Engineer: The target is peptidylprolyl isomerase from Chryseobacterium: MKKIAIILSFAVFQISFAQKVKKAEIVKDNRTTEQKLELDKKQKELFNGKFEQFITALKVSDKETMEGLISDKTKSKVTDKVYQNLSRDIDFKRKIVIYKTGYQSFMTGENFPMIQYKYADDQTKPDPKEIITAIFEENGKIMGIKPYKQTK

The starting nanobody, numbered sequentially, is: DVQLVESGGGLVQPGGSLRLSCAASGFTLLIDDMGWFRQAPGKEREFIGAINANDGSTYYEVSEKGRFTISRDNSKNTLYLQMNSLRPEDTAVYYCAALRYFYFAGGSVYWGQGTLVTVSS

Here is the predicted structure of the unmutated complex.
Amino acid sequence: MKKIAIILSFAVFQISFAQKVKKAEIVKDNRTTEQKLELDKKQKELFNGKFEQFITALKVSDKETMEGLISDKTKSKVTDKVYQNLSRDIDFKRKIVIYKTGYQSFMTGENFPMIQYKYADDQTKPDPKEIITAIFEENGKIMGIKPYKQTK
Amino acid sequence: DVQLVESGGGLVQPGGSLRLSCAASGFTLLIDDMGWFRQAPGKEREFIGAINANDGSTYYEVSEKGRFTISRDNSKNTLYLQMNSLRPEDTAVYYCAALRYFYFAGGSVYWGQGTLVTVSS
Repeated sequence: MKKIAIILSFAVFQISFAQKVKKAEIVKDNRTTEQKLELDKKQKELFNGKFEQFITALKVSDKETMEGLISDKTKSKVTDKVYQNLSRDIDFKRKIVIYKTGYQSFMTGENFPMIQYKYADDQTKPDPKEIITAIFEENGKIMGIKPYKQTK
Repeated sequence: DVQLVESGGGLVQPGGSLRLSCAASGFTLLIDDMGWFRQAPGKEREFIGAINANDGSTYYEVSEKGRFTISRDNSKNTLYLQMNSLRPEDTAVYYCAALRYFYFAGGSVYWGQGTLVTVSS
């Protein structure tokens, strides 16, 4: 399936970082402070529940369950290679806990609920060395996931 | 989230030099690439160049090659734009941008507020 090979980031595109940014023209919202900083308890329960289901499915390569948890807007672009890369970048043996919540602005100008996770055993200051960021639609479908490791 | 603040703009004569700074704060370990854009009055915002977070390599819009240099400090929280041999057509508001990439969902970008550079005789 040819569409499946698509990723995912601006690097796939012959057209540079500049052209994608210019088209979207997303401006950082200086009001990131109080108006949209935290998710409420119901939002956290919904989104974290979906994230945990996704991680469980990813661990055992349950593609059908994962496809049901991913946004309909993006699932047709997700390949087996994407699942493999994501599975490689997450350490399933370590406990994952919520680190921060809030909202993530996208290039389209839309804002989506966000949860950032860290490994429970990571006590690095001032920020963890490894985090996993998940972005959600309001209905709980997963829009995006980004594991980050400082030493990469 | 991530906040970007540009500084170092001002009035400079043709042929002069100026160094712009962009300070990043917040969740900065989430930034994949950082770059510079500019917007002259009545024109679209245009790309100048960027630095890749993974390997530190820089890349520039072809027309800017040789006059502008992008660099980052050791903390990777401050991006610089060294501009040399400035011309009146370089007069613009200069913007810092940061890119964050996600699996499934393309990228997101954060913008600074901009700093004005005026090049006049």

Analyst: All structures and binding changes here are computed predictions, not laboratory measurements.

Engineer: What does F104A/G107L do in the binder's CDR3?

Analyst: The starting design has no reliable placement on the target, so the old contacts are unknown. Predicted affinity falls. The variant cannot be placed either, leaving the loss unexplained.

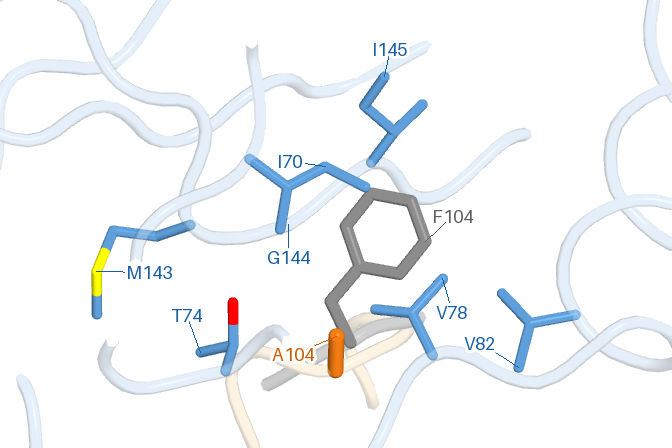
F104A near target Ile70, Val78 and Ile145, with the old side chain gray, the new one orange and target residues blue. Dashes in these pictures mark polar contacts in a single prediction; a bond that most other predictions lack is treated as absent in the text.

Engineer: And F102W, in the same loop?

Analyst: Phe102 likewise has no dependable contacts. Predicted affinity rises, and this variant becomes the parent sequence. The binder now has a defined position, with Trp102 against target strand residues Gln104, Thr133, Ile135, Gly144, Ile145 and Lys146. The larger ring probably covers enough surface to anchor the loop.

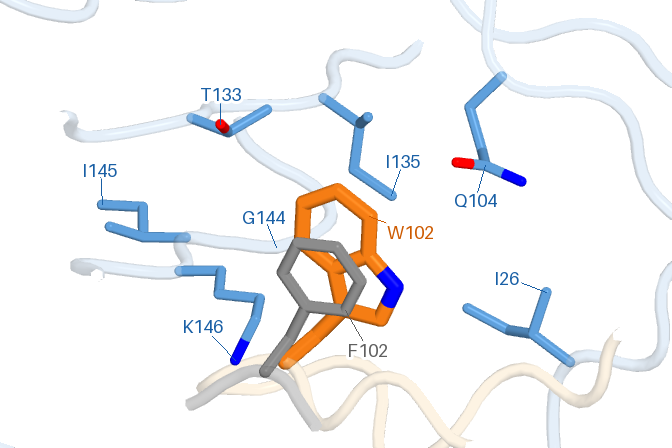
F102W with target Thr133, Ile135 and Lys146.

Engineer: What about L30Y/D32F in CDR1?

Analyst: Leu30 rests against target Lys146, and Asp32 forms a salt bridge with it. The pair is predicted to destabilize the complex. No reliable placement remains, perhaps because two aromatic rings crowd the lysine while its charge partner disappears.

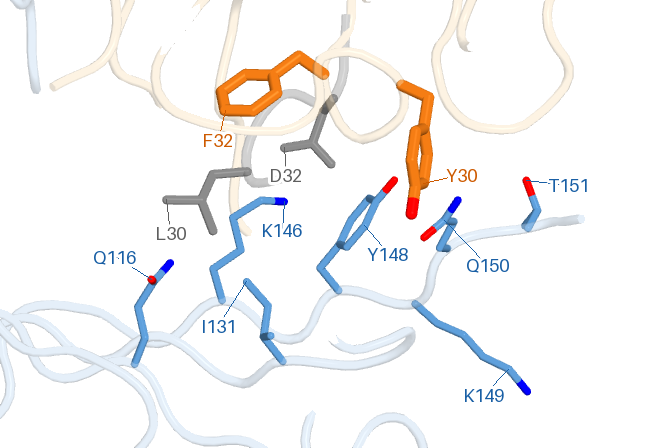
L30Y/D32F overlaid on the earlier design's pose, near target Lys146 and Tyr148.

Engineer: How does L29N/G107A fare?

Analyst: Leu29 in CDR1 contacts target Tyr148, while Gly107 grazes target Ala24. There is a predicted gain, and both mutations are kept. Asn29 retains Tyr148 and Ala107 brushes target Met107. Binder Leu30 gains target Thr133, although binder Asp33 loses its salt bridge to Lys20. CDR1 may sit better, but neither mutation can be credited alone.

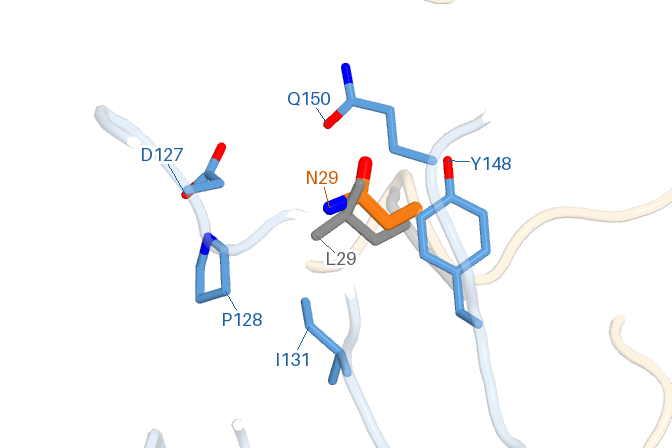
L29N with target Ile131 and Tyr148.

Engineer: What happens with N29F/S108I?

Analyst: Asn29 lies against target Tyr148, and Ser108 in CDR3 against target Phe106. Predicted affinity falls. Both new residues keep those partners, but the binder shifts. Its Asp33 gains target Phe13, while its Phe27 loses Lys100 and Met114 and its Leu30 loses Thr133. That disturbed CDR1 packing may explain the loss.

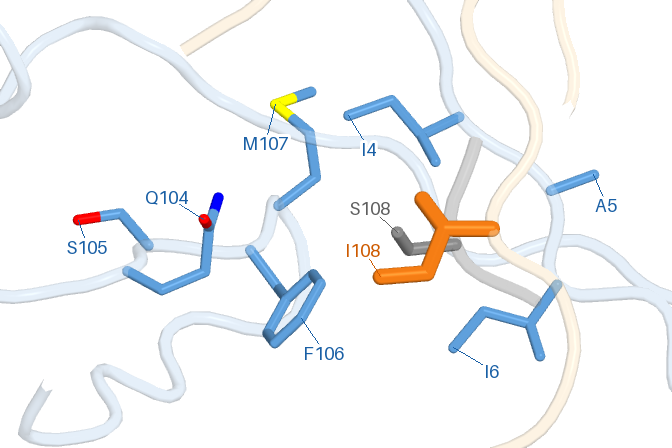
S108I with target Gln104, Phe106 and Met107.

Engineer: And D32E?

Analyst: Asp32 pairs with target Lys146. The result is a predicted loss. Glu32 keeps the salt bridge, but binder Phe27 loses target Met114 and binder Arg100 loses Lys146. Charge alone seems insufficient, as the extra methylene may displace neighbouring contacts.

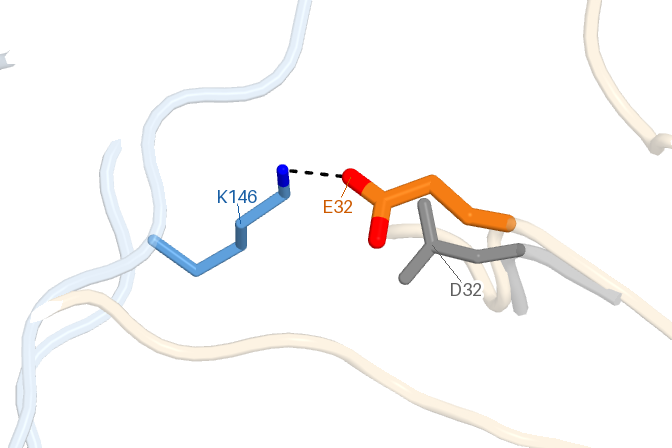
D32E with target Lys146.

Engineer: What does D32W/Y103I do?

Analyst: Asp32 supplies that salt bridge. Tyr103 in CDR3 nestles among target Val82, Asn85, Leu86, Ile145 and Pro147, hydrogen-bonding to Asp89 and the backbones of Asn85 and Ile145. Predicted affinity falls sharply. The binder has no dependable position, plausibly because a charge pair and a well-packed ring vanish together.

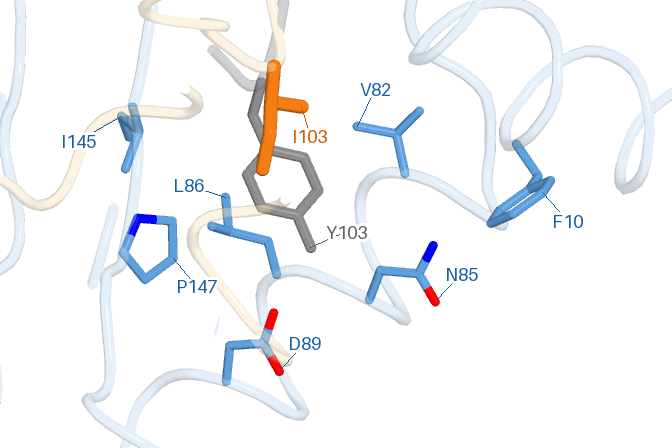
Y103I with target Asn85, Leu86 and Asp89.

Engineer: How about L30W/Y103H?

Analyst: Leu30 touches target Thr133 and Lys146, while Tyr103 spans the target's Leu86 helix and Ile145 strand. This brings a large predicted loss, again without a reliable placement. Tryptophan may be too bulky and histidine too small and polar, though their effects cannot be separated.

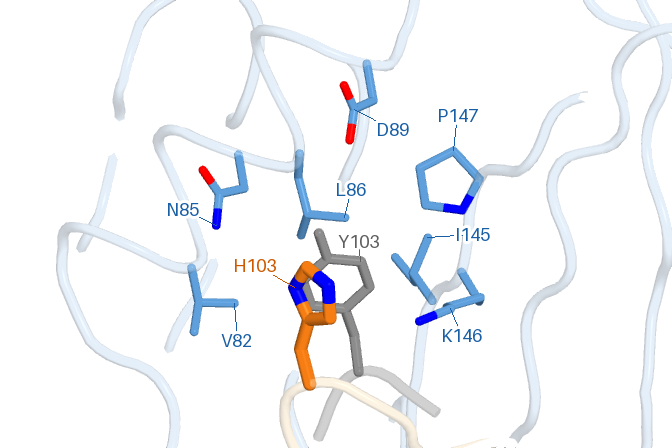
Y103H with target Leu86, Asp89 and Pro147.

Engineer: And L30N alone?

Analyst: Leu30 again starts against target Thr133 and Lys146. The mutation is predicted to destabilize the complex. Asn30 keeps Lys146 and reaches Tyr148 but gives up Thr133, and binder Val109 loses target Val21. Leucine probably suits the nonpolar parts of the threonine and lysine better than an amide does.

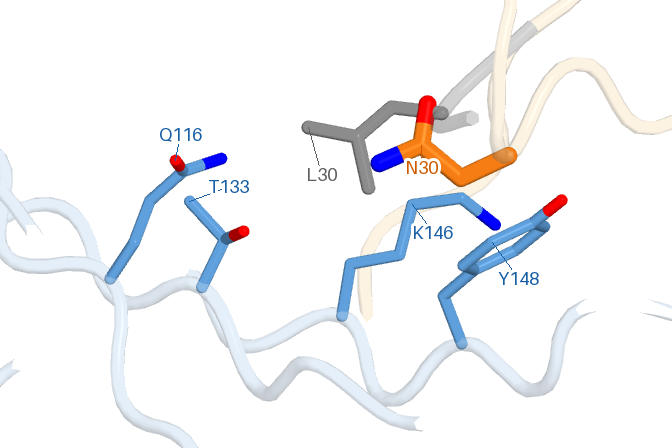
L30N with target Thr133, Lys146 and Tyr148.

Engineer: What comes of R100S/S108I in CDR3?

Analyst: Arg100 hydrogen-bonds to target Gln104 and lies against Lys146, while Ser108 contacts target Phe106. Predicted affinity rises sharply, making this the parent sequence. Ser100 only skims Lys146, and Ile108 meets target Ile26. Binder Asp1 gains a hydrogen bond to target Ser105, and binder Asn29 gains one to Gln116 plus contact with Ile131. Removing a positive charge beside the lysine and adding hydrophobic packing could both help, but neither mutation is isolated.

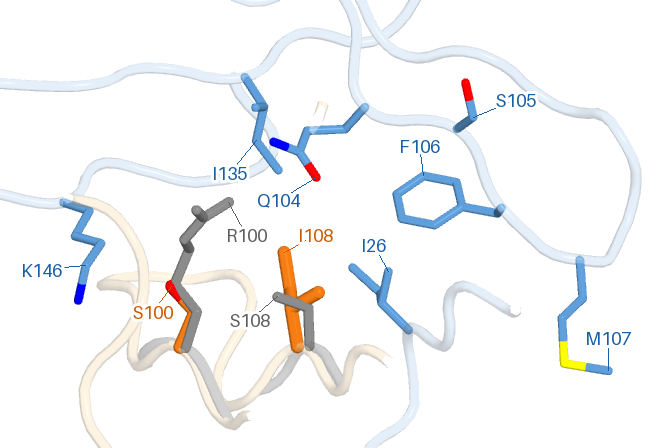
R100S/S108I with target Ile26, Gln104, Phe106 and Lys146.

Engineer: What about D33M/A107I?

Analyst: Asp33 in CDR1 contacts target Phe17, and Ala107 lightly brushes target Lys20 and Ala24 through Ile26. Predicted affinity is essentially unchanged, so the parent sequence stays. Met33 keeps Phe17, while Ile107 rests on Lys20 and Ala24 and forms a backbone hydrogen bond with Glu25. Binder Tyr103 trades packing against target Asp89 for Val82. The added contacts bring no evident benefit.

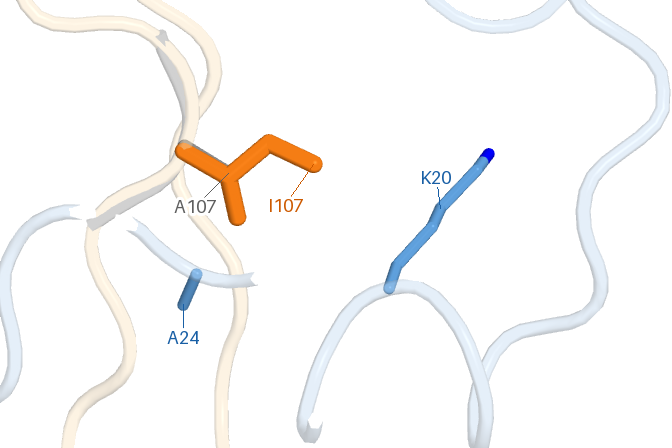
A107I with target Lys20 and Ala24.

Engineer: And L99I?

Analyst: Leu99 in CDR3 lies along target helix residues Phe17, Lys20 and Val21. Predicted affinity holds about level, and leucine stays. Ile99 keeps Phe17 and Val21, suggesting that either isomer covers this hydrophobic patch adequately.

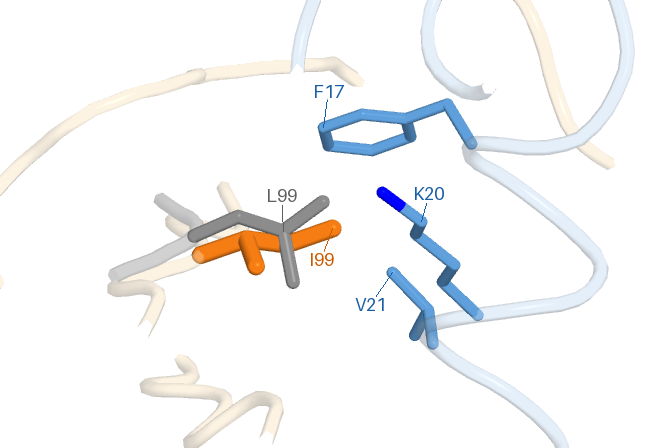
L99I with target Phe17, Lys20 and Val21.

Engineer: What does Y103F do?

Analyst: Tyr103 sits between the target's helix and strand, with hydrogen bonds that include Asn85 and Asp89. There is little predicted change, and tyrosine is retained. Phe103 loses those two bonds but still contacts Asn85, Leu86, Ile145 and Pro147, keeping the backbone bond to Ile145. The ring apparently matters more than its hydroxyl.

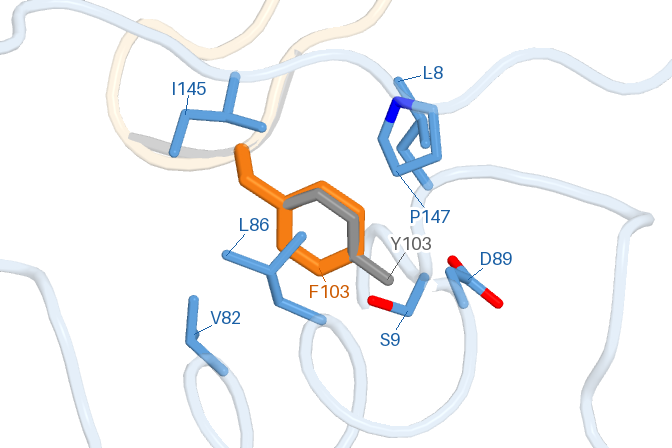
Y103F with target Leu86, Asp89 and Ile145.

Engineer: How does N29G/G35K in CDR1 fare?

Analyst: Asn29 hydrogen-bonds to target Gln116 and contacts Ile131 and Tyr148, while Gly35 just reaches target Phe17. The pair is predicted to destabilize the complex greatly. The binder docks differently, with Gly29 grazing target Phe106, Thr108, Glu110 and Phe112, and Lys35 finding no consistent partner. Losing the amide or crowding Phe17 with lysine could be responsible.

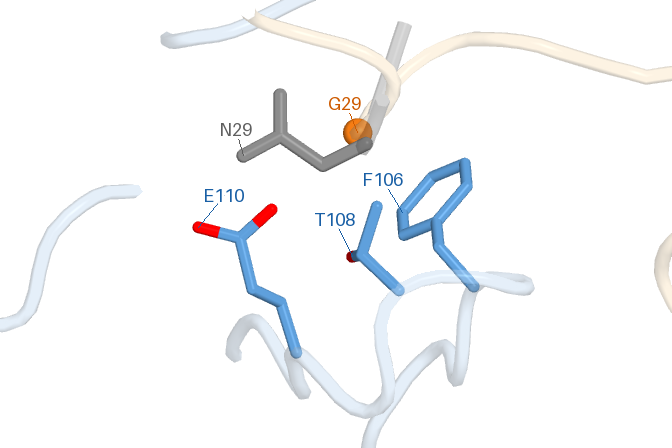
N29G, with the old binder overlaid on the new pose, near target Phe106, Thr108 and Glu110.

Engineer: And L30T/A50I?

Analyst: Leu30 contacts target Thr133 and Lys146, and Ala50 in CDR2 touches target Phe17. Predicted affinity falls steeply. Thr30 keeps only Lys146, Ile50 still meets Phe17, and binder Tyr103 loses its packing against target Asp89. Threonine may be too short or isoleucine too bulky, but these modest contact changes do not explain so large a loss.

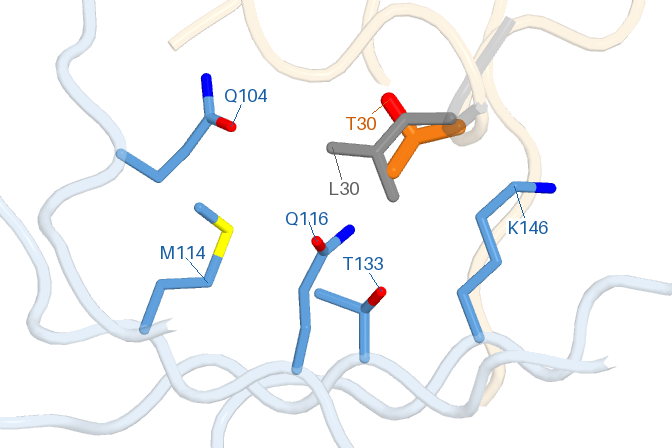
L30T with target Thr133 and Lys146.

Engineer: What happens with A97G/F104P in CDR3?

Analyst: Ala97 touches target Phe17. Phe104 fills a target pocket lined by Phe54, Ile70, Val78, Val82, Tyr83, Leu86, Ile142, Gly144 and Ile145. The predicted loss is large. Gly97 has no lasting contact, and Pro104 reaches only target Thr74, Lys77 and Val78. Binder Tyr103 gains Val82 but loses its bond to Asn85 and its packing against Asp89 and Ile145. Emptying the pocket is a likely cause, though both mutations could also distort the loop.

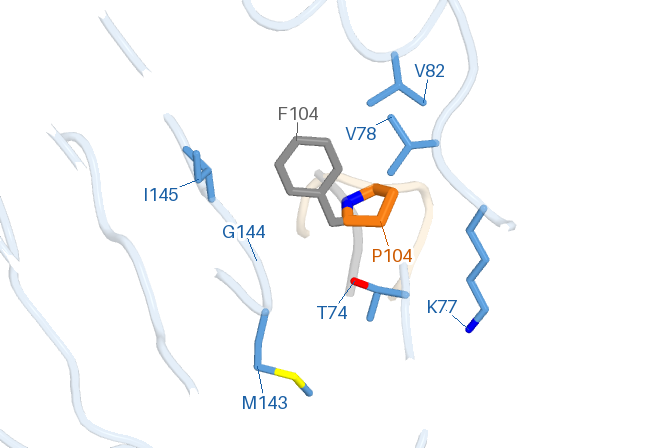
F104P with target Thr74, Lys77 and Val78.

Engineer: What about W102T?

Analyst: Trp102 covers target Thr133 through Ile135 and Gly144 through Lys146. Predicted affinity falls. Thr102 touches only Gly144, binder Asp1 loses its bond to target Ser105, and binder Phe27 loses target Lys100 and Gln116. A small side chain probably cannot span both strands.

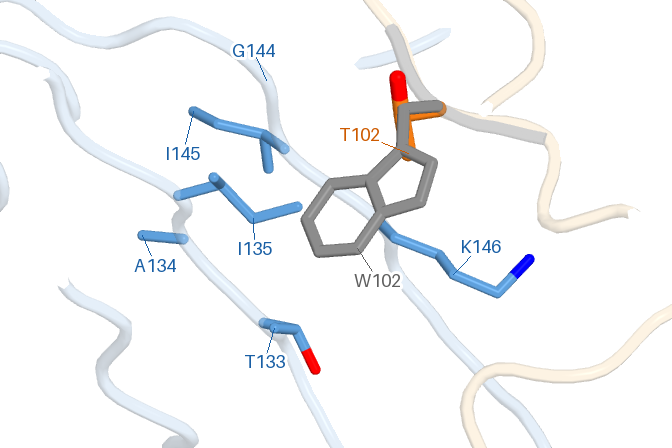
W102T with target Thr133, Ile135 and Gly144.

Engineer: Which design ranks best overall?

Analyst: The one carrying L29N/R100S/F102W/G107A/S108I, with a large predicted gain over the start: DVQLVESGGGLVQPGGSLRLSCAASGFTNLIDDMGWFRQAPGKEREFIGAINANDGSTYYEVSEKGRFTISRDNSKNTLYLQMNSLRPEDTAVYYCAALSYWYFAGAIVYWGQGTLVTVSS

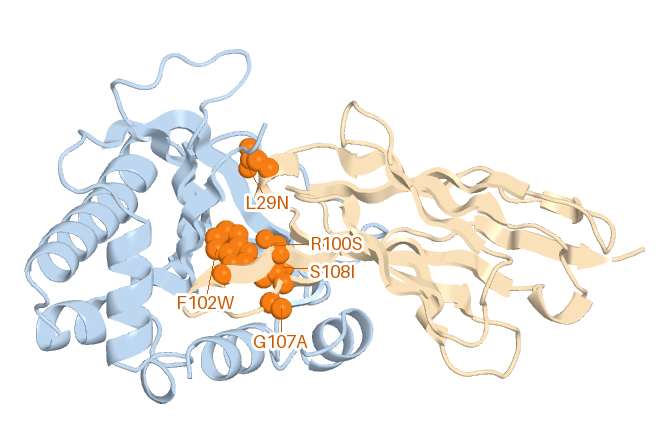
The whole final complex, with the target pale blue, the binder pale orange and side chains that differ from the start as orange spheres.

Engineer: What does this target want from a binder?

Analyst: The predictions favor an aromatic CDR3 core: Trp102 across the target's strands, tyrosine or phenylalanine at 103, and Phe104 in the hydrophobic pocket. Beside target Lys146, they favor Leu30 for packing and the short, acidic Asp32 for a salt bridge. Binder Asn29, Ser100, Ala107 and Ile108 are also favored, though their support comes from paired mutations.

The target helix bearing Phe17 and Val21 is covered by nonpolar binder residues, including Ala50, Ala97, leucine or isoleucine at 99, and framework Phe37 and Phe47. Binder Val109 and Trp111 add backbone hydrogen bonds along target Ile26 to Asn30.

The predictions argue against shrinking the binder's aromatic core, lengthening Asp32 or making Leu30 polar. Less certainly, since those mutations come in pairs, they also disfavor bulkier side chains at binder positions 30, 35 and 50.